# Side-chain swaps in a minibinder against a GNAT acetyltransferase

The target is an acetyltransferase (GNAT) family protein from Rhodobacterales.

Target sequence: MEQGAQINLTQEADFADEIEAKLLCELRNKSTQSENAAFSLALSDASGATLGGLTASTAYGWLLIKVLFVEPPARGQGYGRDLIDAALSRAKELGCHSAWLDTSDAAAHHFYLSQGFVTFGALANELNQAPMGHQRWFMKRVI

Starting binder sequence: MPDYETSAEAVRLGPYEYRLTYRVFKDGRTLALTRKFRIESDDPDAVIAEKFGEFARALSSFTR

This is the structural model for those sequences.
């Protein structure tokens, strides 16, 4: 060979889709696949105005909570817990045994601790690493 | 008589694609669970009914 392997930076979406498809094809040949279920929960008041919502997906026995949001005026009224409880119930119907998530928001971290999640990992910036003080918690619980 | 109401809506998006939404109305609030399904069945209405049964169980804590 006149030239070895070459690594190039690319942002082409077609290439990304292609290489991801190749990996998925290989994984289907090698391992057990799980049904990937995606669902959303929306909580609204009597007028139809949104109070909060949750988006999630499932894979390999785990619920991933992607987004949990409660509108600021609606906070502190148990709606986050209602959304979590409904997501866990749906995940149980789908065959999940556990749930996980990550957050970089300290208030969200505290909230998830109160909902029975435990931290199993963290990515934390040290004093000389930017942005200073940034931390991301990875959390899980049994359903 | 329960202090809540429910509704179930199935929207056909394509030949085998359906969007199912189940809603529980309680105490002036609505909780809605939405998921898309691919349903390839000789009796798609029976499959849809089964999925809504699952949704009702998933939202049962909200009705308490």
């Amino acid at each position: 060979m006149e030239q070895g392997a070459q690594i190039n930076l690319t942002q082409e979406a077609d290439f990304a889709d292609e290489i991801e498809a190749k990996l998925l094809c290989e994984l289907r040949n090698k391992s057990t696949q799980s049904e990937n279920a995606a669902f959303s929960l929306a909580l609204s008041d009597a007028s139809g105005a949104t109070l909060g919502g949750l988006t999630a997906s499932t894979a390999y026995g785990w619920l991933l909570i992607k987004v949990l949001f409660v509108e600021p005026p609606a906070r502190g009224q148990g709606y986050g817990r209602d959304l979590i409880d409904a997501a866990l119930s749906r995940a149980k119907e789908l065959g999940c045994h556990s749930a996980w998530l990550d957050t970089s928001d300290a208030a969200a971290h505290h909230f998830y601790l109160s909902q029975g999640f435990v931290t199993f990992g963290a990515l934390a910036n040290e004093l000389n690493q930017a942005p200073m003080g940034h931390q991301r918690w990875f959390m899980k619980r049994v359903i | 008589m329960p202090d809540y109401e429910t509704s179930a809506e199935a929207v056909r998006l394509g030949p085998y694609e359906y969007r199912l939404t189940y809603r529980v109305f309680k105490d002036g609030r609505t909780l809605a669970l939405t998921r898309k399904f691919r349903i390839e069945s000789d009796d798609p209405d029976a499959v849809i009914a089964e999925k809504f049964g699952e949704f009702a169980r998933a939202l049962s804590s909200f009705t308490r």

Every structure and outcome here is a computed prediction, with no binding measurement behind it.

## 1. T30R, A32G and L33V

With T30R, A32G and L33V in the binder's third strand, the modelled interface deteriorates sharply. In the starting design, our baseline, T30 and A32 form backbone hydrogen bonds with target S44 and A42, while L33 rests against target F39, L41 and R90. The candidate has no reliable placement. Flexible glycine may loosen the strand pairing and valine may underfill the contact, but their effects cannot be separated.

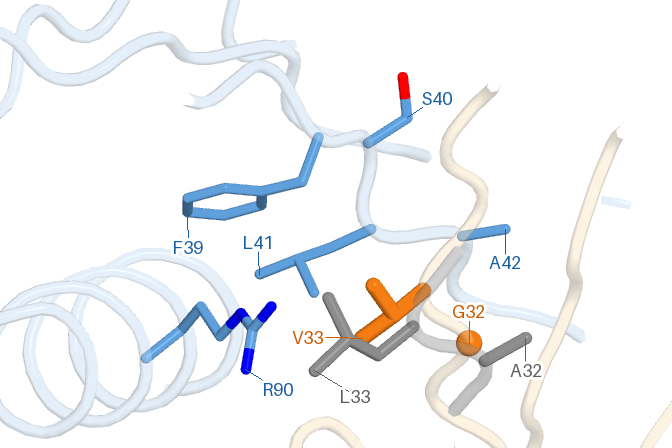
L33V and A32G near target F39, L41, A42 and R90, with old side chains gray, new ones orange and target residues blue. Here and below, any dashes link polar atoms that lie close in one sampled model; some don't hold up in repeat predictions, and the text doesn't count them.

## 2. G28R, L31V and A32W

Swapping in G28R, L31V and A32W makes the modelled interface much worse. The baseline's loop residue G28 bonds backbone to backbone with target A46, L31 nestles against target L41 and L43, and A32 pairs with target A42. The binding mode becomes uncertain, perhaps through a stiffer loop, a shorter hydrophobic side chain or tryptophan's bulk.

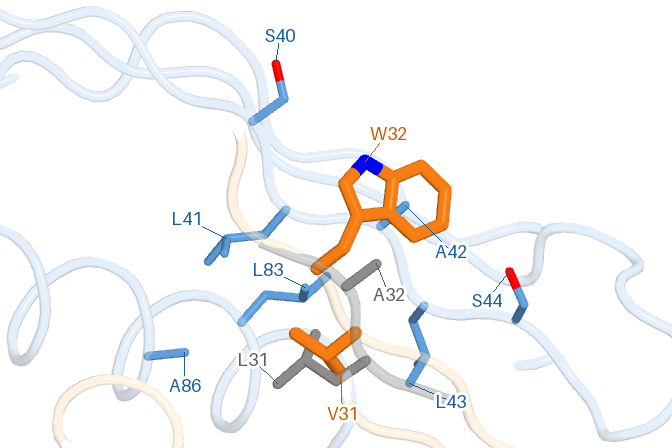
L31V and A32W beside target L41, A42 and L43.

## 3. L31D

L31D alone causes a steep deterioration of the modelled interface. No dependable bound arrangement remains. The binder's leucine meets target L41 and L43, and a charged aspartate would probably give up water there with little in return.

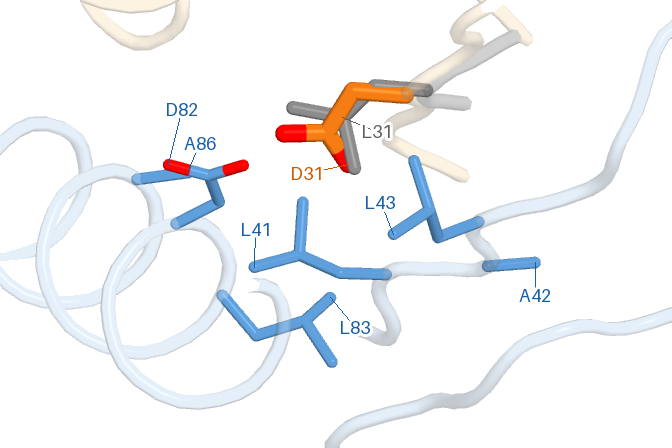
L31D, laid onto the baseline's pose, near target L41, L43, D82 and L83.

## 4. A32F, L33I and F62V

The modelled interface deteriorates badly under A32F, L33I and F62V. In the baseline, the strand residues A32 and L33 meet target A42 and the patch around F39, while F62 reaches target L43 from the binder's helix. The candidate cannot be placed with confidence. All three side chains stay hydrophobic, which suggests that shape matters too.

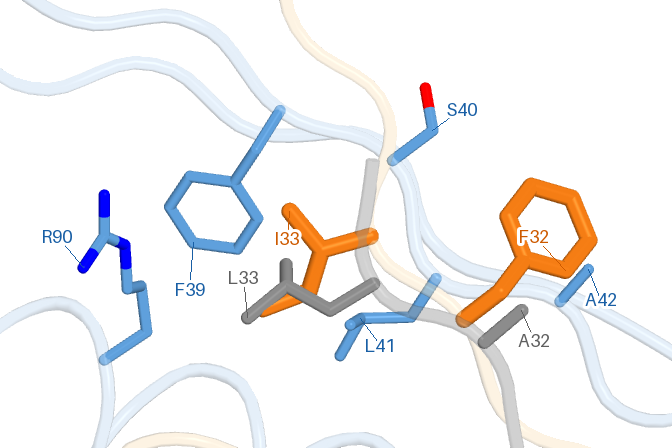
L33I and A32F near target F39, L41, A42 and R90.

## 5. A32D

With A32D, the modelled interface deteriorates. Binder A32 holds target A42 through its backbone, a bond aspartate could also make in principle, yet the docking becomes doubtful. Aspartate's poor fit to strands may contribute, though the contacts do not settle the cause.

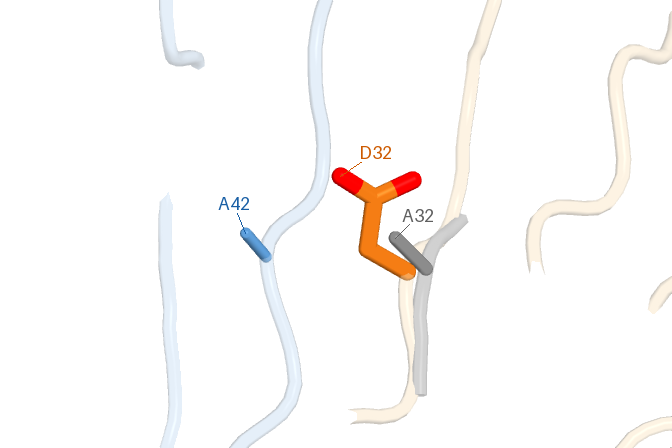
A32D opposite target A42.

## 6. M1P, G53K and R57S

Together, M1P, G53K and R57S improve the modelled interface. In the binder's helix, R57 lies against target E93 and forms a salt bridge, which serine replaces with a hydrogen bond. Binder positions 1 and 53 make no lasting target contact before or after. Replacing glycine could steady the helix, but no swap can be credited alone. All three enter the baseline.

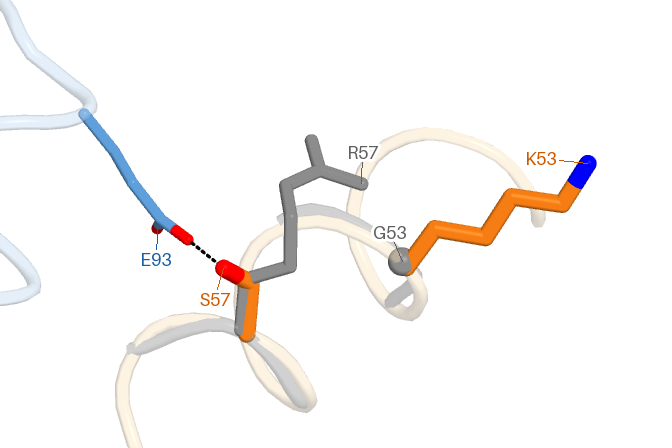
R57S and G53K, shown with target E93.

## 7. L31S and E54R

L31S with E54R brings a large deterioration in the modelled interface. The candidate lacks a credible position on the target. Small, polar serine is unlikely to cover target L41 and L43 as leucine does. In the binder's helix, E54 forms a salt bridge with target R90, so arginine could turn attraction into repulsion.

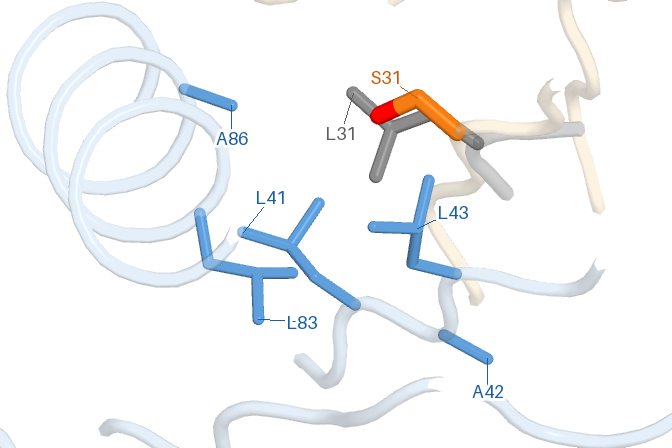
L31S, laid onto the baseline's pose, near target L41, L43 and L83.

## 8. R35F, F55W and S57H

After R35F, F55W and S57H, the modelled interface is far poorer. The baseline's strand residue R35 forms a salt bridge with target E35 and touches target A37 and F39, though it sits near the positive target R90. Binder F55 leans on R90, and S57 bonds to target E93. The new rings may crowd this region, but the placement is too uncertain to tell.

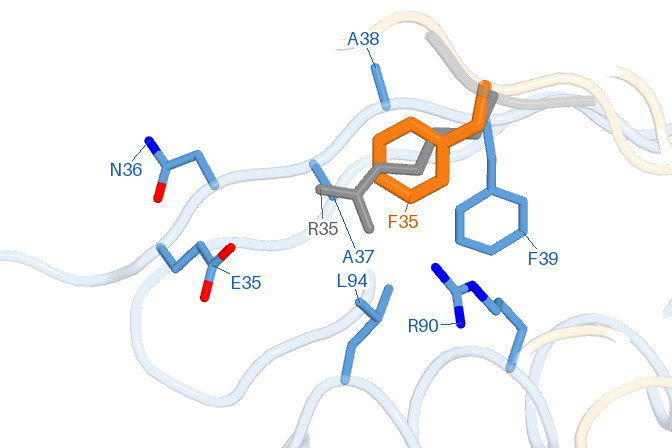
R35F among target E35, A37, F39 and R90.

## 9. R29Q

The modelled interface deteriorates with R29Q, in the binder's third strand. Like arginine, glutamine lies against target L51 and Y79 and hydrogen-bonds to Y79, so the contacts do not explain the loss. Arginine's length or charge may matter.

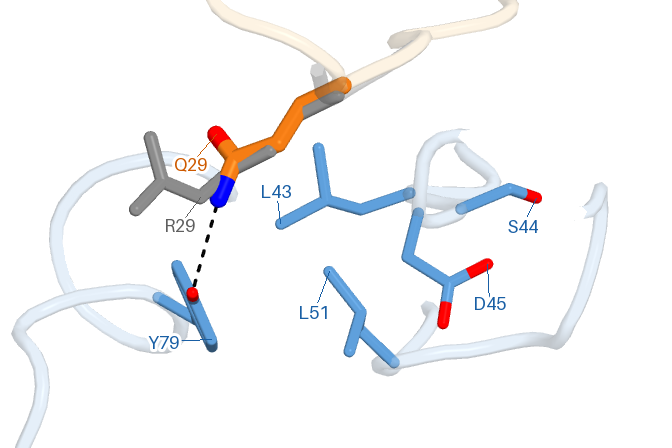
R29Q beside target D45, L51 and Y79.

## 10. E54Q, F55V and A58M

The helix swaps E54Q, F55V and A58M make the modelled interface deteriorate severely. In the baseline, all three positions contact target R90, and A58's backbone also bonds to target S89 and E93. No trustworthy complex emerges. Neutralizing the salt bridge at 54, shrinking 55 and enlarging 58 could each disturb the fit.

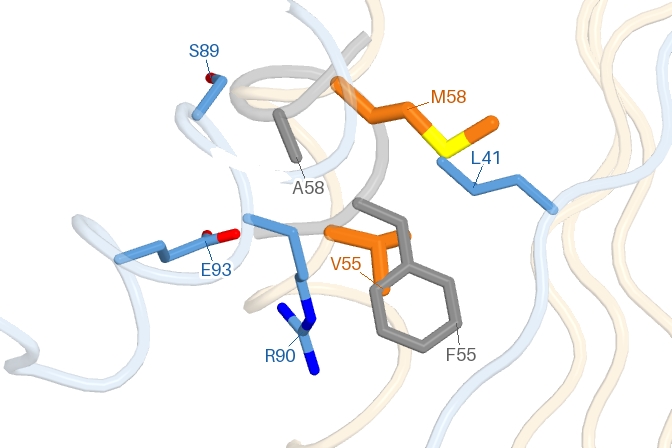
A58M and F55V near target L41, S89, R90 and E93.

## 11. L31H

L31H leaves the modelled interface greatly deteriorated. Once again the binder has no clear placement. Histidine is closer to leucine in size than aspartate is, but it is flat and polar. Both swaps suggest that target L41 and L43 prefer a nonpolar partner.

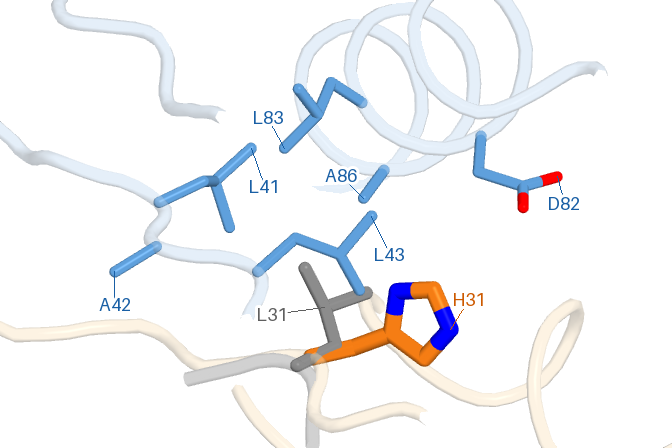
L31H, laid onto the baseline's pose, near target L41, L43, D82 and L83.

## 12. R35N and F37I

The modelled interface improves with the strand swaps R35N and F37I. Binder N35 still touches target F39 but loses arginine's contacts with target E35 and A37. It also removes a positive charge beside target R90, a possible benefit, although binder K51 now approaches that residue. Binder F37 only grazes R90, and isoleucine makes no lasting contact. Both swaps join the baseline, their separate contributions unknown.

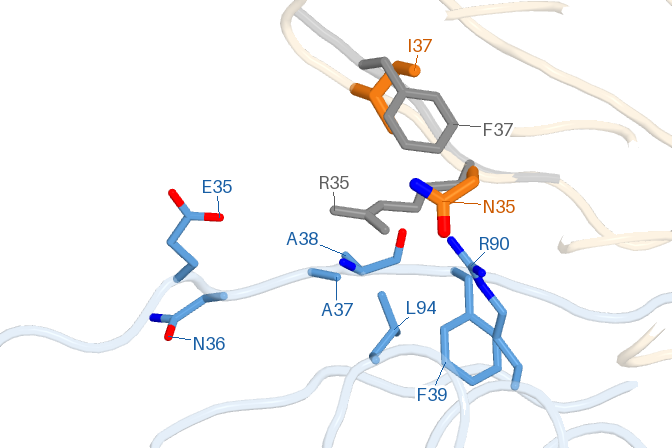
R35N and F37I near target E35, A37, F39 and R90.

## 13. R29Y and A32L

Under R29Y and A32L, the modelled interface deteriorates heavily. Binder Y29 keeps arginine's contacts with target L51 and Y79 and adds target D45, while L32 retains the backbone bond to target A42. Elsewhere, binder K36 gains a backbone bond to target A38, but binder L33 loses touch with target R90. That shift may hurt, though the contacts hardly account for so large a drop.

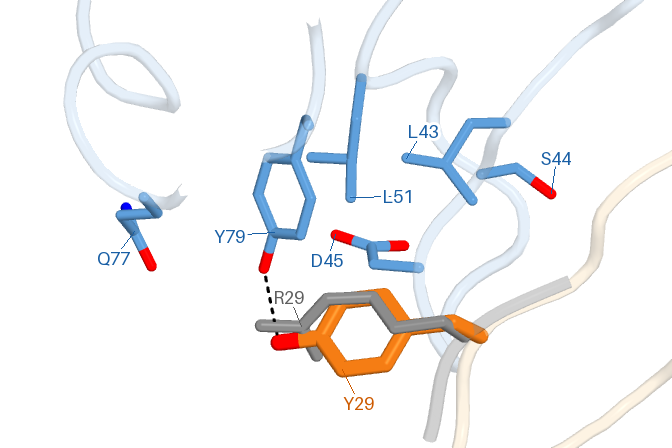
R29Y beside target D45, L51 and Y79.

## 14. N35Q

N35Q produces a large improvement in the modelled interface. The binder's glutamine keeps asparagine's contact with target F39 and adds a hydrogen bond to target R90. Its extra methylene probably brings the neutral amide within reach, without the repulsion of the original arginine. Q35 becomes part of the baseline.

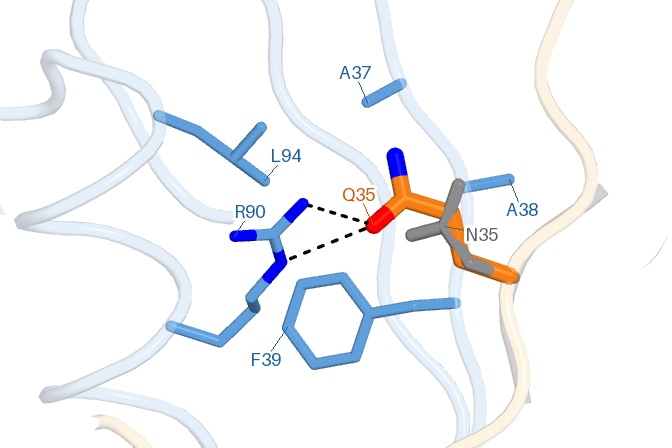
N35Q near target A37, F39 and R90.

## 15. T34L, E54R and F62Y

Combining T34L, E54R and F62Y, the candidate shows a much deteriorated modelled interface. Binder L34 keeps threonine's backbone bond to target S40 and now packs against it, while Y62 adds target D82 to its L43 contact. R54 only brushes target R90 and E93. Losing E54's salt bridge to R90 is a plausible cause, even though like-charge pairings of binder E54 with E93 and binder K51 with R90 also disappear.

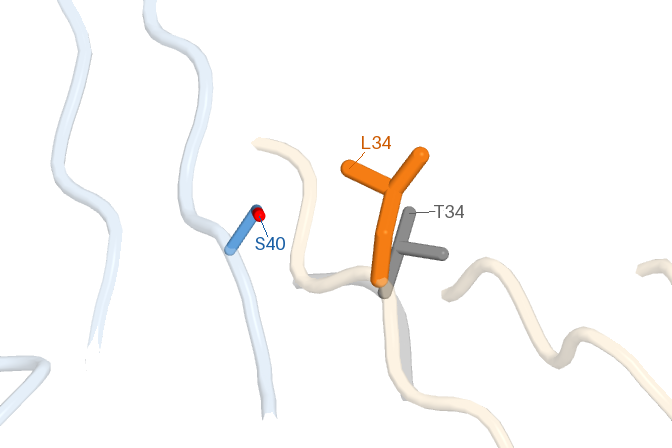
T34L opposite target S40.

## 16. K51E and F62M

With K51E and F62M in the binder's helix, the modelled interface is essentially unchanged. Glutamate turns lysine's like-charge encounter with target R90 into a salt bridge, while methionine gives up phenylalanine's contact with target L43. A gain and a loss may be cancelling. Neither swap is kept.

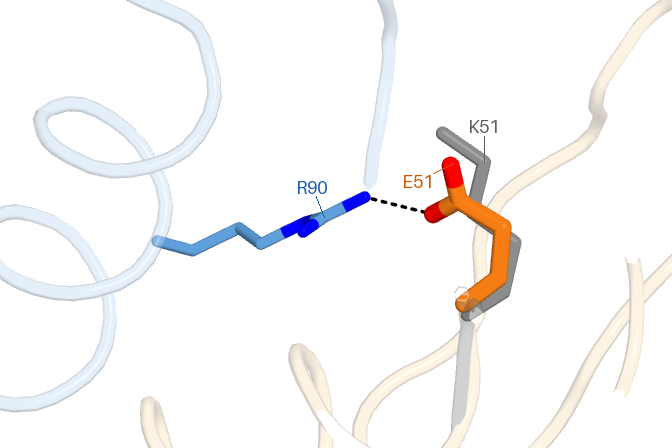
K51E next to target R90.

## 17. A58W

A58W makes the modelled interface deteriorate drastically. Tryptophan retains alanine's packing on target S89 and R90 and reaches target A86, but the backbone bond to target E93 is gone. Binder F62 also moves from target L43 to A86. The large ring probably displaces the binder's helix, so the baseline keeps alanine.

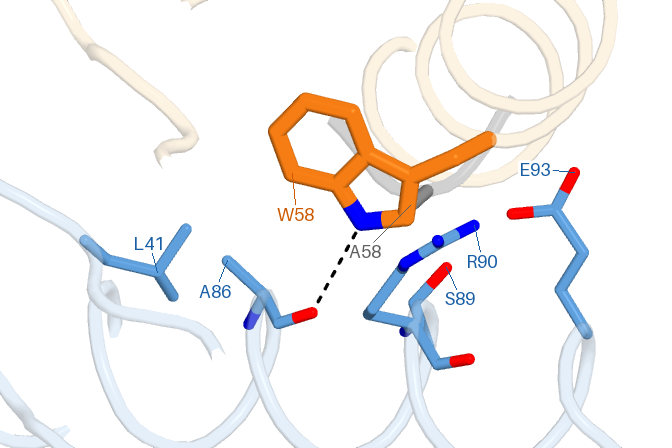
A58W among target L41, A86, S89, R90 and E93.

## What this target wants from a binder

The best design is candidate 14, which carries M1P, R35Q, F37I, G53K and R57S. Its modelled interface is greatly improved over the start and is predicted with confidence.

Final binder sequence: PPDYETSAEAVRLGPYEYRLTYRVFKDGRTLALTQKIRIESDDPDAVIAEKFKEFASALSSFTR

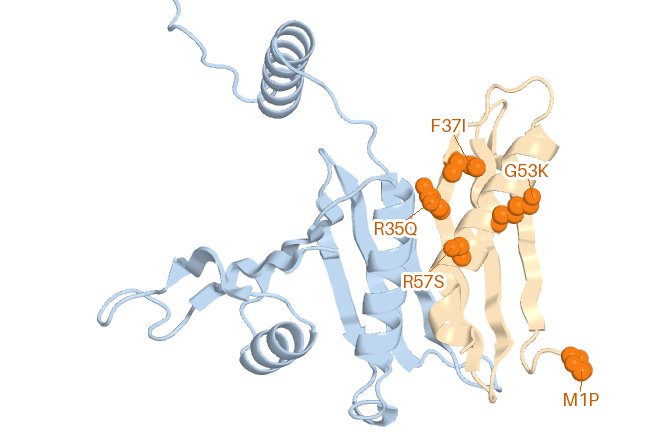
The whole final complex, with the target pale blue, the binder pale orange and side chains that differ from the start as orange spheres.

The predictions favor a binder strand paired with the target's, through backbone bonds from binder G28, T30, A32 and T34 to target A46, S44, A42 and S40. Binder L31 and L33 supply hydrophobic cover for target F39, L41 and L43, with F62 joining from the helix. Beside target L51 and Y79, arginine at binder position 29 does better than glutamine.

Around target R90, they favor a neutral amide long enough to hydrogen-bond, Q35, together with acidic E54 and aromatic F55. Small A58 and S57 sit against the target helix at S89, R90 and E93. Support for L33, E54, F55, S57 and F62 is less direct, since they change only alongside other swaps.

The predictions disfavor polar or charged residues at binder position 31, aspartate at 32 and bulk at 58. Every candidate that replaces A32 or E54 fares worse, and extra contacts are no guarantee of stronger predicted binding.